The target is bacterial phosphopantetheine adenylyltransferase.

Target sequence: MIGLYPGTFDPLTNGHVDIAHRGAKLFDKLIVAISENPQKNTAFTLEDRVSMAQEVFCEIPNIEVVPFTCLLIKFMKKVNADVVVRGMRAVSDFEYEFQLALMNRKMSKDFETVFLMPNQDYIFLSSSMVREVAAHKGDVAGFVPECVNRQIVELYGAPTKYC

Starting binder sequence: GLREEYIEVVLKKASKNYDLLSIEEDGDVVEIEFFKKGSKKPTPDDIAVIVVVDFSGPNPDVAVVLSPAGNKKKVKRLKRIAKKALAQ

Co-folded model of the target and the binder:
């Protein structure tokens, strides 16, 4: 069974890495599919997002990092993916997040989807939070892989101990 | 307790779009299966949602499987996958 883990990954976080590692253990192959969405302003280029993910996952033989620009369903057919894997952000308000997850799944009628919750250390972790903290000179080293942190420092500058 | 309250929230939220098929408990792990609302004679092939909750830790850990096509063989494999994901 081939799992597809799609996302923008702008940037890849330790929460995404946790989900990808779980997928690699559970599926015969996991494709980490990095979206190019021209309607979305990303902080990192597609090339940089792919390069960072490739560096992070290079030691895991059944993870493949692949960029895509077409509709997700077309890409799934192209790569023969059986299932979409998504992260579920668990928050203190489980009722709200669970309802949103169920609504989003109804819109994905054409394929099976598995939602996985990341490790409790990464439950509130998102790319947008990482970008926001970094843009205000906060330290995100504990939230992202080392190679990703280097790219963040290049883009946003080194962190300071003051907001 | 908190386990029963958590399960009641899952049932309440899912009931808007799905009908309950089963609740199965195995120690700290609870598996809740739903089929599409309006199915007249539901079978295991009609399972549309599987929610697996692990209560062994301080916070519940959750995996959710959506199967819009109801493929029995794939649903069974995905159910096993969901349980393994929580055991880590």
């Amino acid at each position: 069974m081939i799992g597809l883990y799609p996302g923008t990954f702008d940037p890849l976080t330790n929460g995404h890495v946790d989900i990808a590692h779980r997928g690699a253990k559970l599926f015969d192959k996991l494709i980490v599919a990095i979206s190019e969405n021209p309607q979305k302003n990303t902080a990192f280029t597609l090339e940089d997002r792919v390069s960072m993910a490739q560096e992070v996952f290079c030691e895991i033989p059944n993870i493949e990092v692949v960029p895509f620009t077409c509709l997700l369903i077309k890409f799934m057919k192209k790569v023969n993916a059986d299932v979409v894997v998504r992260g579920m952000r668990a928050v203190s308000d489980f009722e709200y997040e669970f309802q949103l997850a169920l609504m989003n799944r109804k819109m994905s009628k054409d394929f099976e989807t598995v939602f996985l919750m990341p490790n409790q250390d990464y439950i509130f972790l998102s790319s947008s939070m990482v970008r926001e903290v970094a843009a205000h000179k906060g330290d995100v080293a504990g939230f992202v892989p080392e190679c990703v942190n280097r790219q963040i420092v290049e883009l946003y500058g080194a962190p300071t101990k003051y907001c | 307790g908190l386990r029963e309250e958590y399960i009641e929230v899952v049932l309440k939220k899912a009931s808007k779009n799905y009908d309950l098929l089963s609740i199965e408990e195995d120690g700290d792990v609870v598996e809740i299966e739903f089929f599409k609302k309006g199915s007249k004679k539901p079978t295991p092939d009609d399972i549309a949602v599987i929610v697996v909750v692990d209560f062994s830790g301080p916070n519940p850990d959750v995996a959710v499987v959506l199967s819009p096509a109801g493929n029995k063989k794939k649903v069974k494999r995905l159910k096993r996958i969901a349980k393994k994901a929580l055991a880590q």

All structures and effects on binding described here are computed predictions, not measurements.

## Variant 1

Would changing the binder's tyrosine 6 to glutamate and valine 10 to alanine make a stronger or a weaker candidate? Far weaker, the prediction suggests. In the starting design, our first incumbent, both residues lie in the first helix and touch the target's Phe94, with Val10 also reaching Phe98. The variant has no reliable pose, plausibly because a charge and a small methyl group cover these aromatic rings poorly.

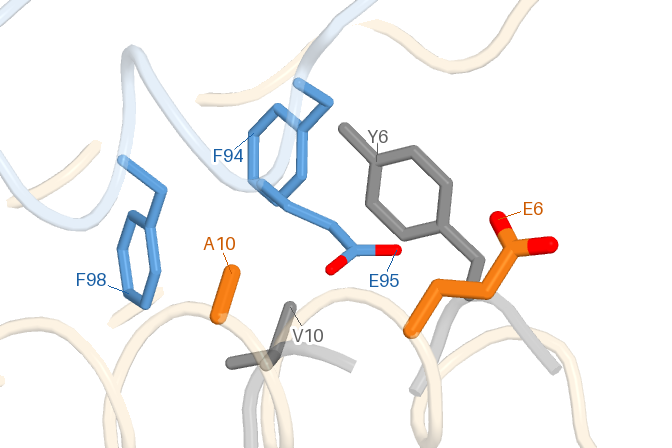
Tyrosine 6 to glutamate and valine 10 to alanine, overlaid on the earlier pose near Phe94 and Phe98, with old side chains gray, new ones orange and target residues blue. Throughout, dashed lines are the polar contacts of just the one model drawn; the text goes by what most predictions agree on, which may be fewer bonds.

## Variant 2

What do asparagine 17 to glutamate, valine 64 to aspartate and arginine 77 to valine do to binding? They weaken predicted binding greatly, leaving no dependable pose. The incumbent's Asn17 has no steady contact, and its Arg77 touches the target's Met1. Val64, on the binder's fourth strand, meets the target's Met88 and Phe98 and pairs backbones with Phe115. Burying a charge there is a likely cost, though not separately tested.

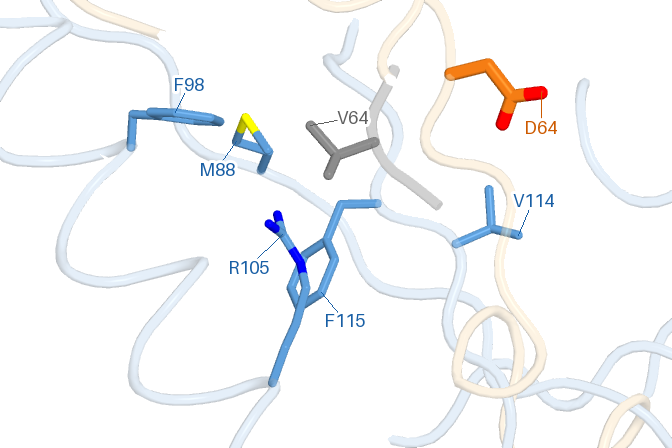
Valine 64 to aspartate, overlaid on the earlier pose near the target's Met88, Phe98 and Phe115.

## Variant 3

How do valine 9 to tyrosine, lysine 74 to asparagine and leucine 78 to tryptophan change binding? They erode modelled binding severely, and no convincing complex forms. The incumbent's Val9 touches the target's Glu95. In its second helix, Lys74 forms a salt bridge with the target's Glu112, while Leu78 rests against Met1, Val83 and Glu112. Asparagine lacks the charge for that bridge, and the larger rings may crowd the interface.

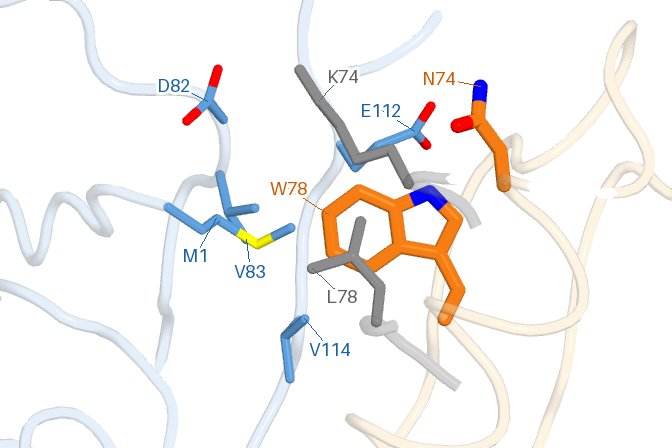
Leucine 78 to tryptophan and lysine 74 to asparagine, near the target's Met1, Val83 and Glu112.

## Variant 4

Do tyrosine 6 to leucine, proline 58 to glutamate and valine 65 to isoleucine impair binding? Yes, predicted binding is impaired, and the pose becomes uncertain. In the incumbent, Tyr6 meets the target's Phe94, loop residue Pro58 grazes Gln120, and strand residue Val65 lies against Val114. Losing the aromatic ring may matter, but the substitutions cannot be separated.

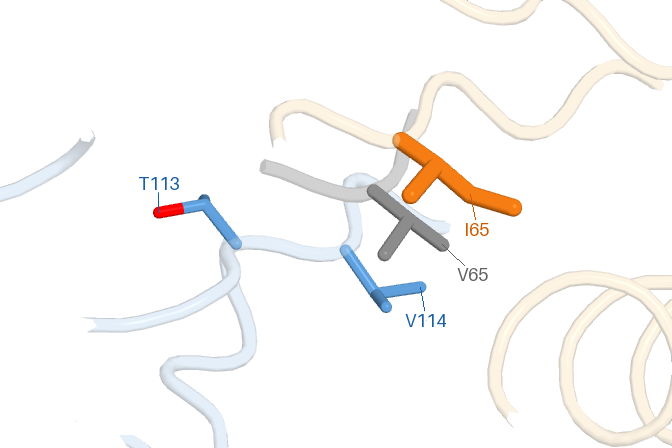
Valine 65 to isoleucine, beside the target's Thr113 and Val114.

## Variant 5

Would aspartate 45 to glutamate and phenylalanine 55 to glutamate give a stronger or a weaker candidate? Far stronger, according to the prediction. Neither loop residue had a steady contact before. The binder's Glu45 now hydrogen-bonds through its backbone to the target's Arg105 and rests against Lys109, a basic neighborhood that should suit a longer acidic side chain.

Glu55 stays off the target, so contacts do not reveal its contribution. The binder's Tyr6 also gains the target's Met88 and Val91, while Val51 leaves Phe98. Both substitutions carry forward in the new incumbent.

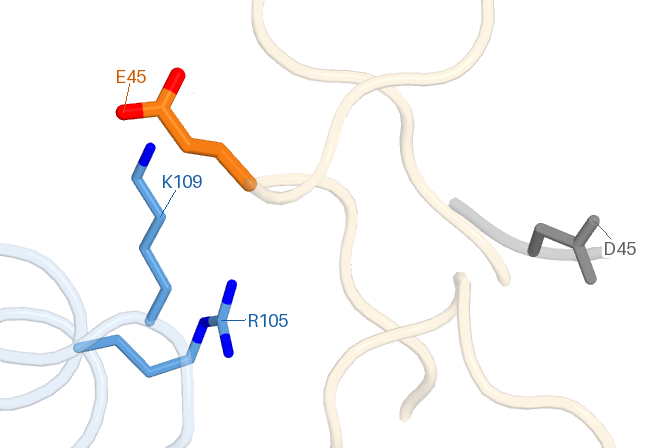
Aspartate 45 to glutamate near the target's Arg105 and Lys109, with the old binder overlaid on the new pose.

## Variant 6

What do valine 64 to proline and isoleucine 81 to leucine do to binding? They sharply weaken computed binding, with no trustworthy pose. The incumbent's Val64 touches the target's Phe94 and pairs backbones with Phe115, while its Ile81 meets Met1, Leu26 and Phe27. Proline lacks an amide hydrogen and distorts strands, making it the likelier cause.

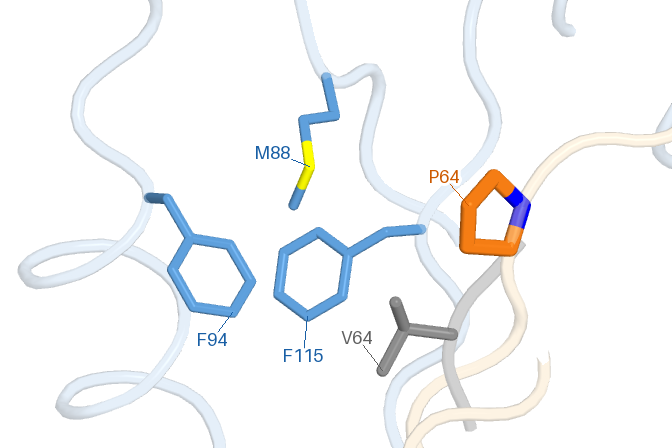
Valine 64 to proline, near the target's Met88, Phe94 and Phe115.

## Variant 7

How do leucine 2 to lysine, tyrosine 6 to phenylalanine and lysine 74 to glutamate change binding? They erode predicted binding badly, and the pose is unresolved. The incumbent's Leu2 only brushes the target's Val91, whereas Tyr6 sits against Met88, Val91 and Phe94. Phenylalanine preserves the ring, so suspicion falls more on position 74, where the binder's salt bridge to the target's Glu112 could turn into repulsion.

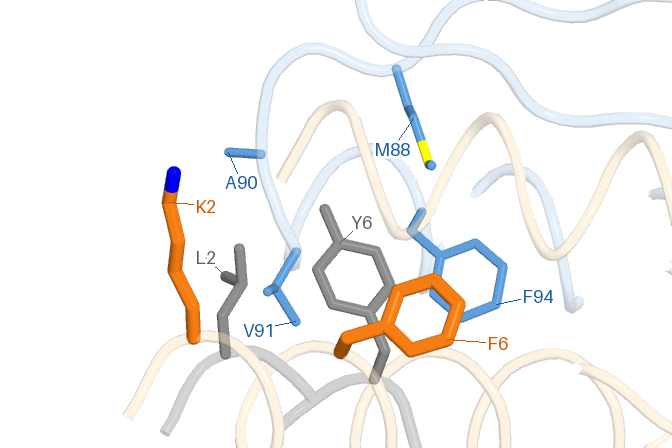
Tyrosine 6 to phenylalanine and leucine 2 to lysine, overlaid on the earlier pose near the target's Met88, Val91 and Phe94.

## Variant 8

Do leucine 2 to tryptophan, valine 65 to proline and lysine 74 to histidine impair binding? Yes, modelled binding is heavily impaired, with no credible placement. The binder's Leu2 is peripheral, but Val65 contacts the target's Val114 from within the pairing strand, which proline could disrupt. Histidine, shorter and mostly neutral, is also probably a poor replacement for lysine opposite the target's Glu112.

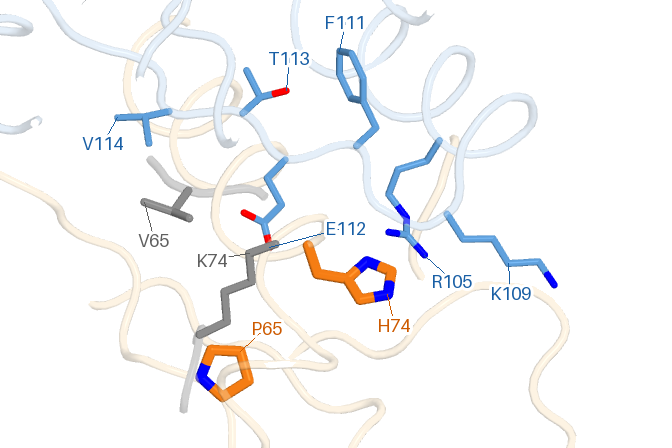
Lysine 74 to histidine and valine 65 to proline, overlaid on the earlier pose near the target's Glu112 and Val114.

## Variant 9

Would tyrosine 6 to leucine and lysine 13 to valine make a stronger or a weaker candidate? Much weaker, the model suggests. The binder's Leu6 keeps the target's Met88 and Val91 but exchanges Phe94 for Met117 and Ile123. Val13 still touches the target's Glu95 and Phe98 and adds Phe94, yet loses lysine's salt bridge to Glu95. The binder's Glu5 and Val9 also lose contacts, suggesting a less well seated first helix.

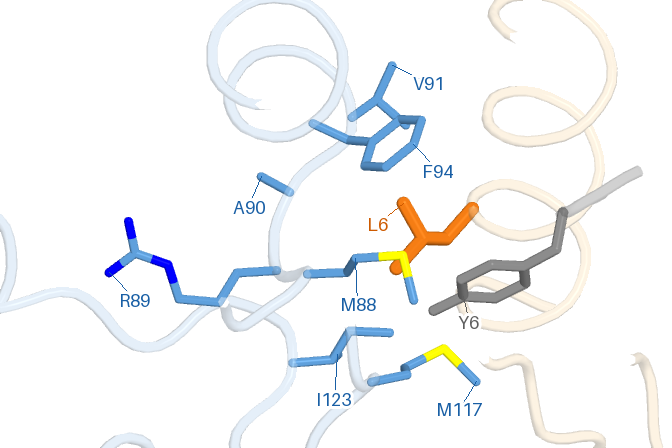
Tyrosine 6 to leucine near the target's Met88, Val91, Phe94 and Met117, with the old binder overlaid on the new pose.

## Variant 10

What do lysine 13 to asparagine, serine 67 to valine and leucine 78 to alanine do to binding? They strengthen predicted binding. The binder's Asn13 trades the salt bridge for hydrogen bonds to the target's Glu95 and Gln99, and still touches Phe98. Val67 settles against the target's Glu112, which serine only grazed, while Ala78 gives up leucine's contacts.

The binder's Lys74 switches its salt bridge to the target's Asp110, and Arg77 takes over Glu112. The smaller alanine may allow this rearrangement, though no substitution earns individual credit. All three enter the new incumbent.

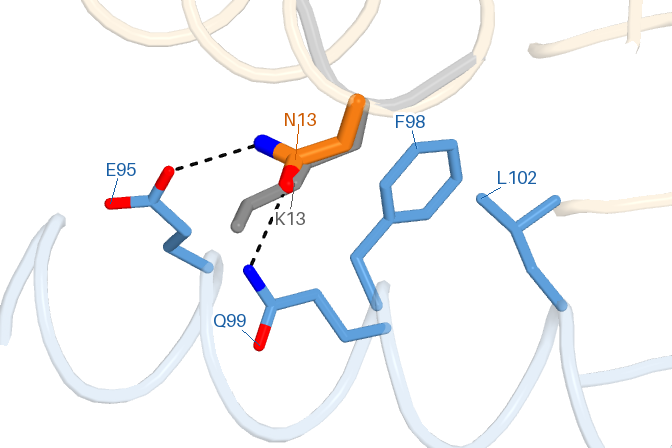
Lysine 13 to asparagine, beside the target's Glu95, Phe98 and Gln99.

## Variant 11

How do asparagine 13 to arginine, asparagine 59 to histidine and proline 68 to glutamine change binding? They leave computed binding about as it is, so the incumbent stays. The binder's Arg13 forms a salt bridge with the target's Glu95 and keeps a hydrogen bond to Gln99, suggesting that either polar residue can serve. His59 retains the target's Gln120, while Gln68 gives up Asp110. The binder's Glu45 and Asp46 lose backbone bonds to the target's Arg105, perhaps offset by Lys74 regaining Glu112.

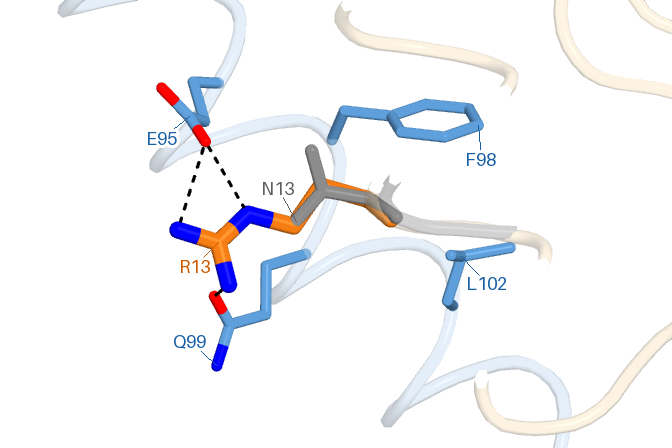
Asparagine 13 to arginine, beside the target's Glu95, Phe98 and Gln99.

## Variant 12

Do asparagine 59 to aspartate and leucine 66 to glutamine impair binding? No, predicted binding is essentially intact, and the incumbent is retained. The binder's Asp59 still touches the target's Gln120. Gln66 loses leucine's contacts with the target's Phe98, Ala101 and Leu102, but keeps Arg105 and the backbone bond to Thr113. Strand pairing may matter more here than nonpolar packing.

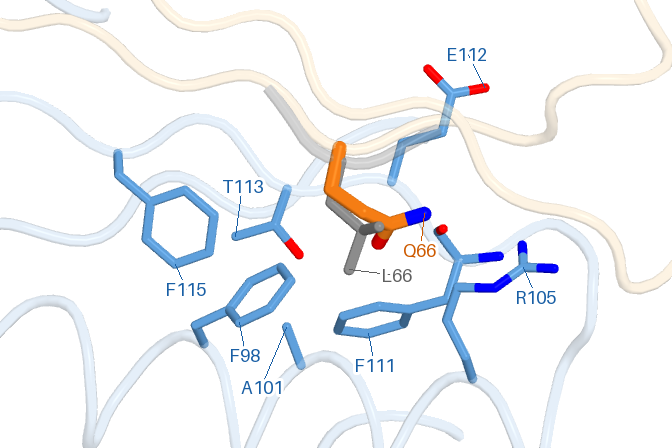
Leucine 66 to glutamine, near the target's Phe98, Arg105 and Thr113.

## Variant 13

Would proline 60 to glutamate, proline 68 to isoleucine and lysine 74 to leucine give a stronger or a weaker candidate? Far weaker, by prediction. The binder's Glu60 loses a faint contact with the target's Met117, and Ile68 leaves Asp110. Leu74 touches the target's Glu112 but cannot replace lysine's salt bridge to Asp110. The binder's Glu45 and Asp46 also release the target's Arg105, and the combined polar losses may explain the drop.

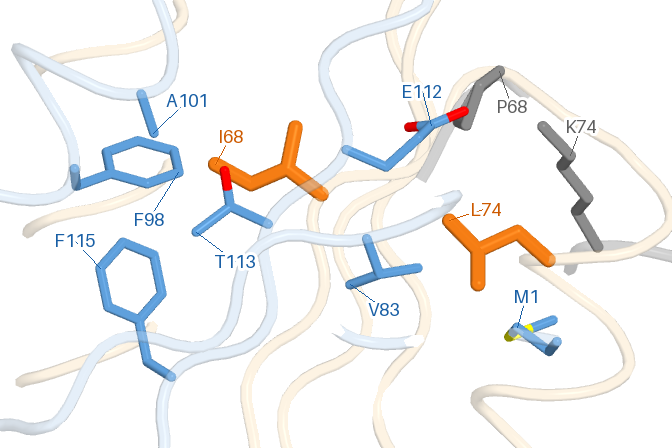
Proline 68 to isoleucine and lysine 74 to leucine near the target's Ala101 and Glu112, with the old binder overlaid on the new pose.

## Variant 14

What do asparagine 17 to methionine, leucine 66 to lysine and valine 67 to threonine do to binding? They weaken modelled binding substantially. The binder's Met17 swaps a hydrogen bond to the target's Lys106 for contact with Leu102, and Thr67 loses Glu112. Lys66 keeps only the target's Arg105 and, unlike glutamine, drops the Thr113 backbone bond. Positive charge beside that arginine may be unfavorable, and the binder's loop at 44 to 46 loses its bonds to it.

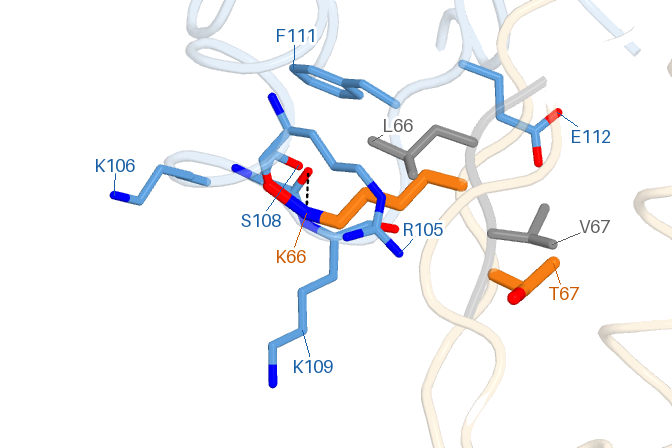
Leucine 66 to lysine and valine 67 to threonine near the target's Arg105 and Glu112, with the old binder overlaid on the new pose.

## Variant 15

How do tyrosine 6 to leucine and leucine 66 to glutamine change binding? They erode predicted binding. The binder's Leu6 keeps the target's Phe94 but loses Met88 and Val91, while Gln66 retains Phe98 and the Thr113 backbone bond. Glutamine was tolerated alongside aspartate 59, so the lost tyrosine is the likelier cause, perhaps because leucine cannot span the same patch.

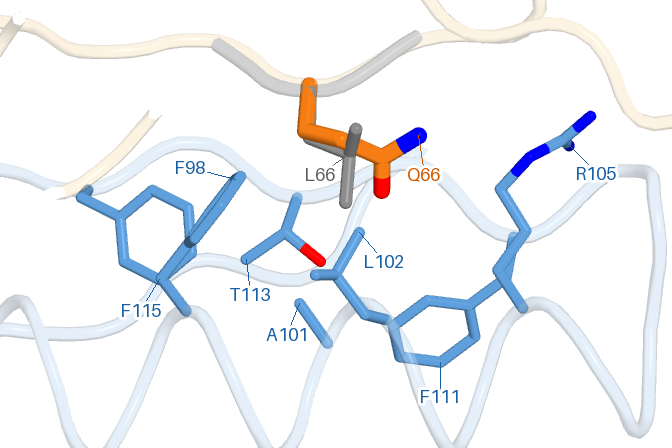
Leucine 66 to glutamine, near the target's Phe98, Leu102 and Thr113.

## Variant 16

Do valine 62 to isoleucine, valine 64 to asparagine and alanine 85 to valine impair binding? Yes, computed binding is greatly impaired, and the pose shifts. The binder's Ile62 loses the target's Met88, and Val85 loses a backbone bond to Arg22. Asn64 abandons the target's Phe94 and Phe115 for Leu116 and a hydrogen bond to Met117's backbone. A polar side chain in this nonpolar site may pull the strand out of alignment.

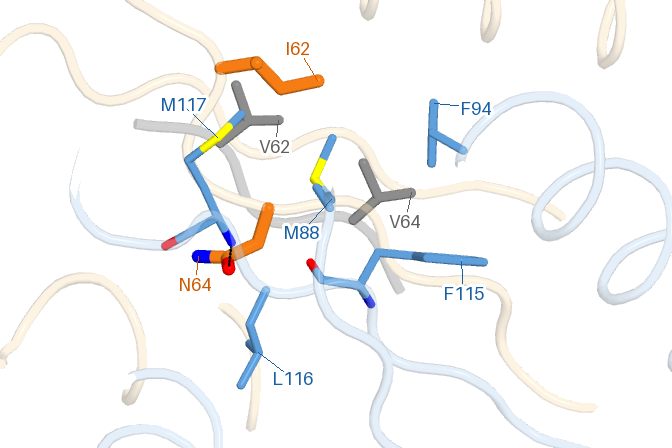
Valine 64 to asparagine and valine 62 to isoleucine, near the target's Phe94, Phe115 and Met117.

## Variant 17

Would aspartate 46 to tryptophan and proline 68 to valine make a stronger or a weaker candidate? Weaker, the prediction indicates. The binder's Val68 moves from the target's Asp110 to Ser108 and Lys109. Trp46 makes no steady contact, and the binder's residues 44 to 47 all lose the target's Arg105. A bulky ring replacing an acid may unsettle this loop.

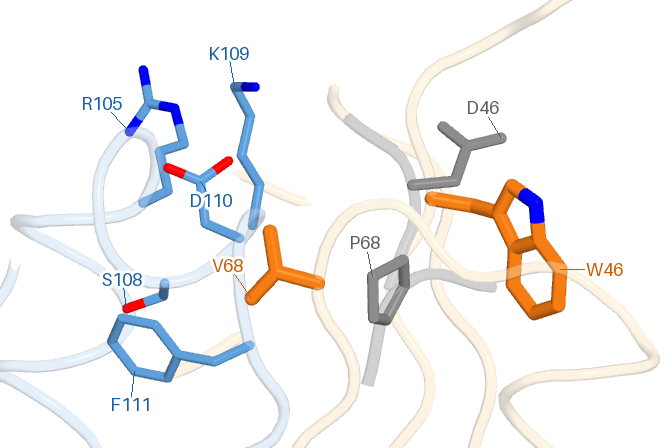
Proline 68 to valine and aspartate 46 to tryptophan, near the target's Arg105, Lys109 and Asp110.

## What the target wants

The best design is variant 10, which also carries variant 5's substitutions. It has a confidently modelled interface and is predicted to bind far better than the start.

Final binder sequence: GLREEYIEVVLKNASKNYDLLSIEEDGDVVEIEFFKKGSKKPTPEDIAVIVVVDESGPNPDVAVVLVPAGNKKKVKRAKRIAKKALAQ

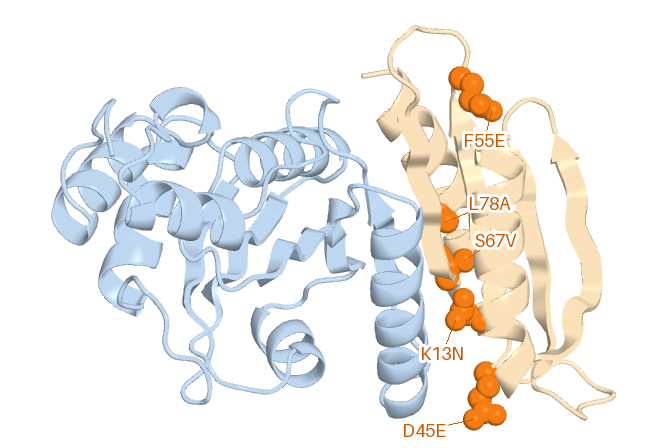
The final complex, with the target pale blue, the binder pale orange and side chains that differ from the start as orange spheres.

Because substitutions came in groups, preferences at single positions are inferences. The predictions favor a binder strand that pairs with the target's Thr113 and Phe115 through positions 66 and 64. Position 64 suits nonpolar valine, while 66 accepts leucine or glutamine. In the first helix, they favor Tyr6 and Val10 over the target's patch of Met88, Val91, Phe94 and Phe98, with asparagine or arginine at 13 reaching Glu95 and Gln99.

Around this core, they favor an acidic binder loop, with Glu45 and Asp46 beside the target's Arg105 and Lys109. The binder's Lys74 and Arg77 supply positive charge opposite the target's Asp110 and Glu112, and its Ile81 and Ala85 cover Met1 and Leu26. Position 78 can be small, and 59 tolerates several polar residues.

The predictions argue against proline at binder positions 64 and 65, polar or charged residues at 64, lysine at 66, and tryptophan at 46 or 78. They also discourage replacing Tyr6 or removing Lys74's positive charge.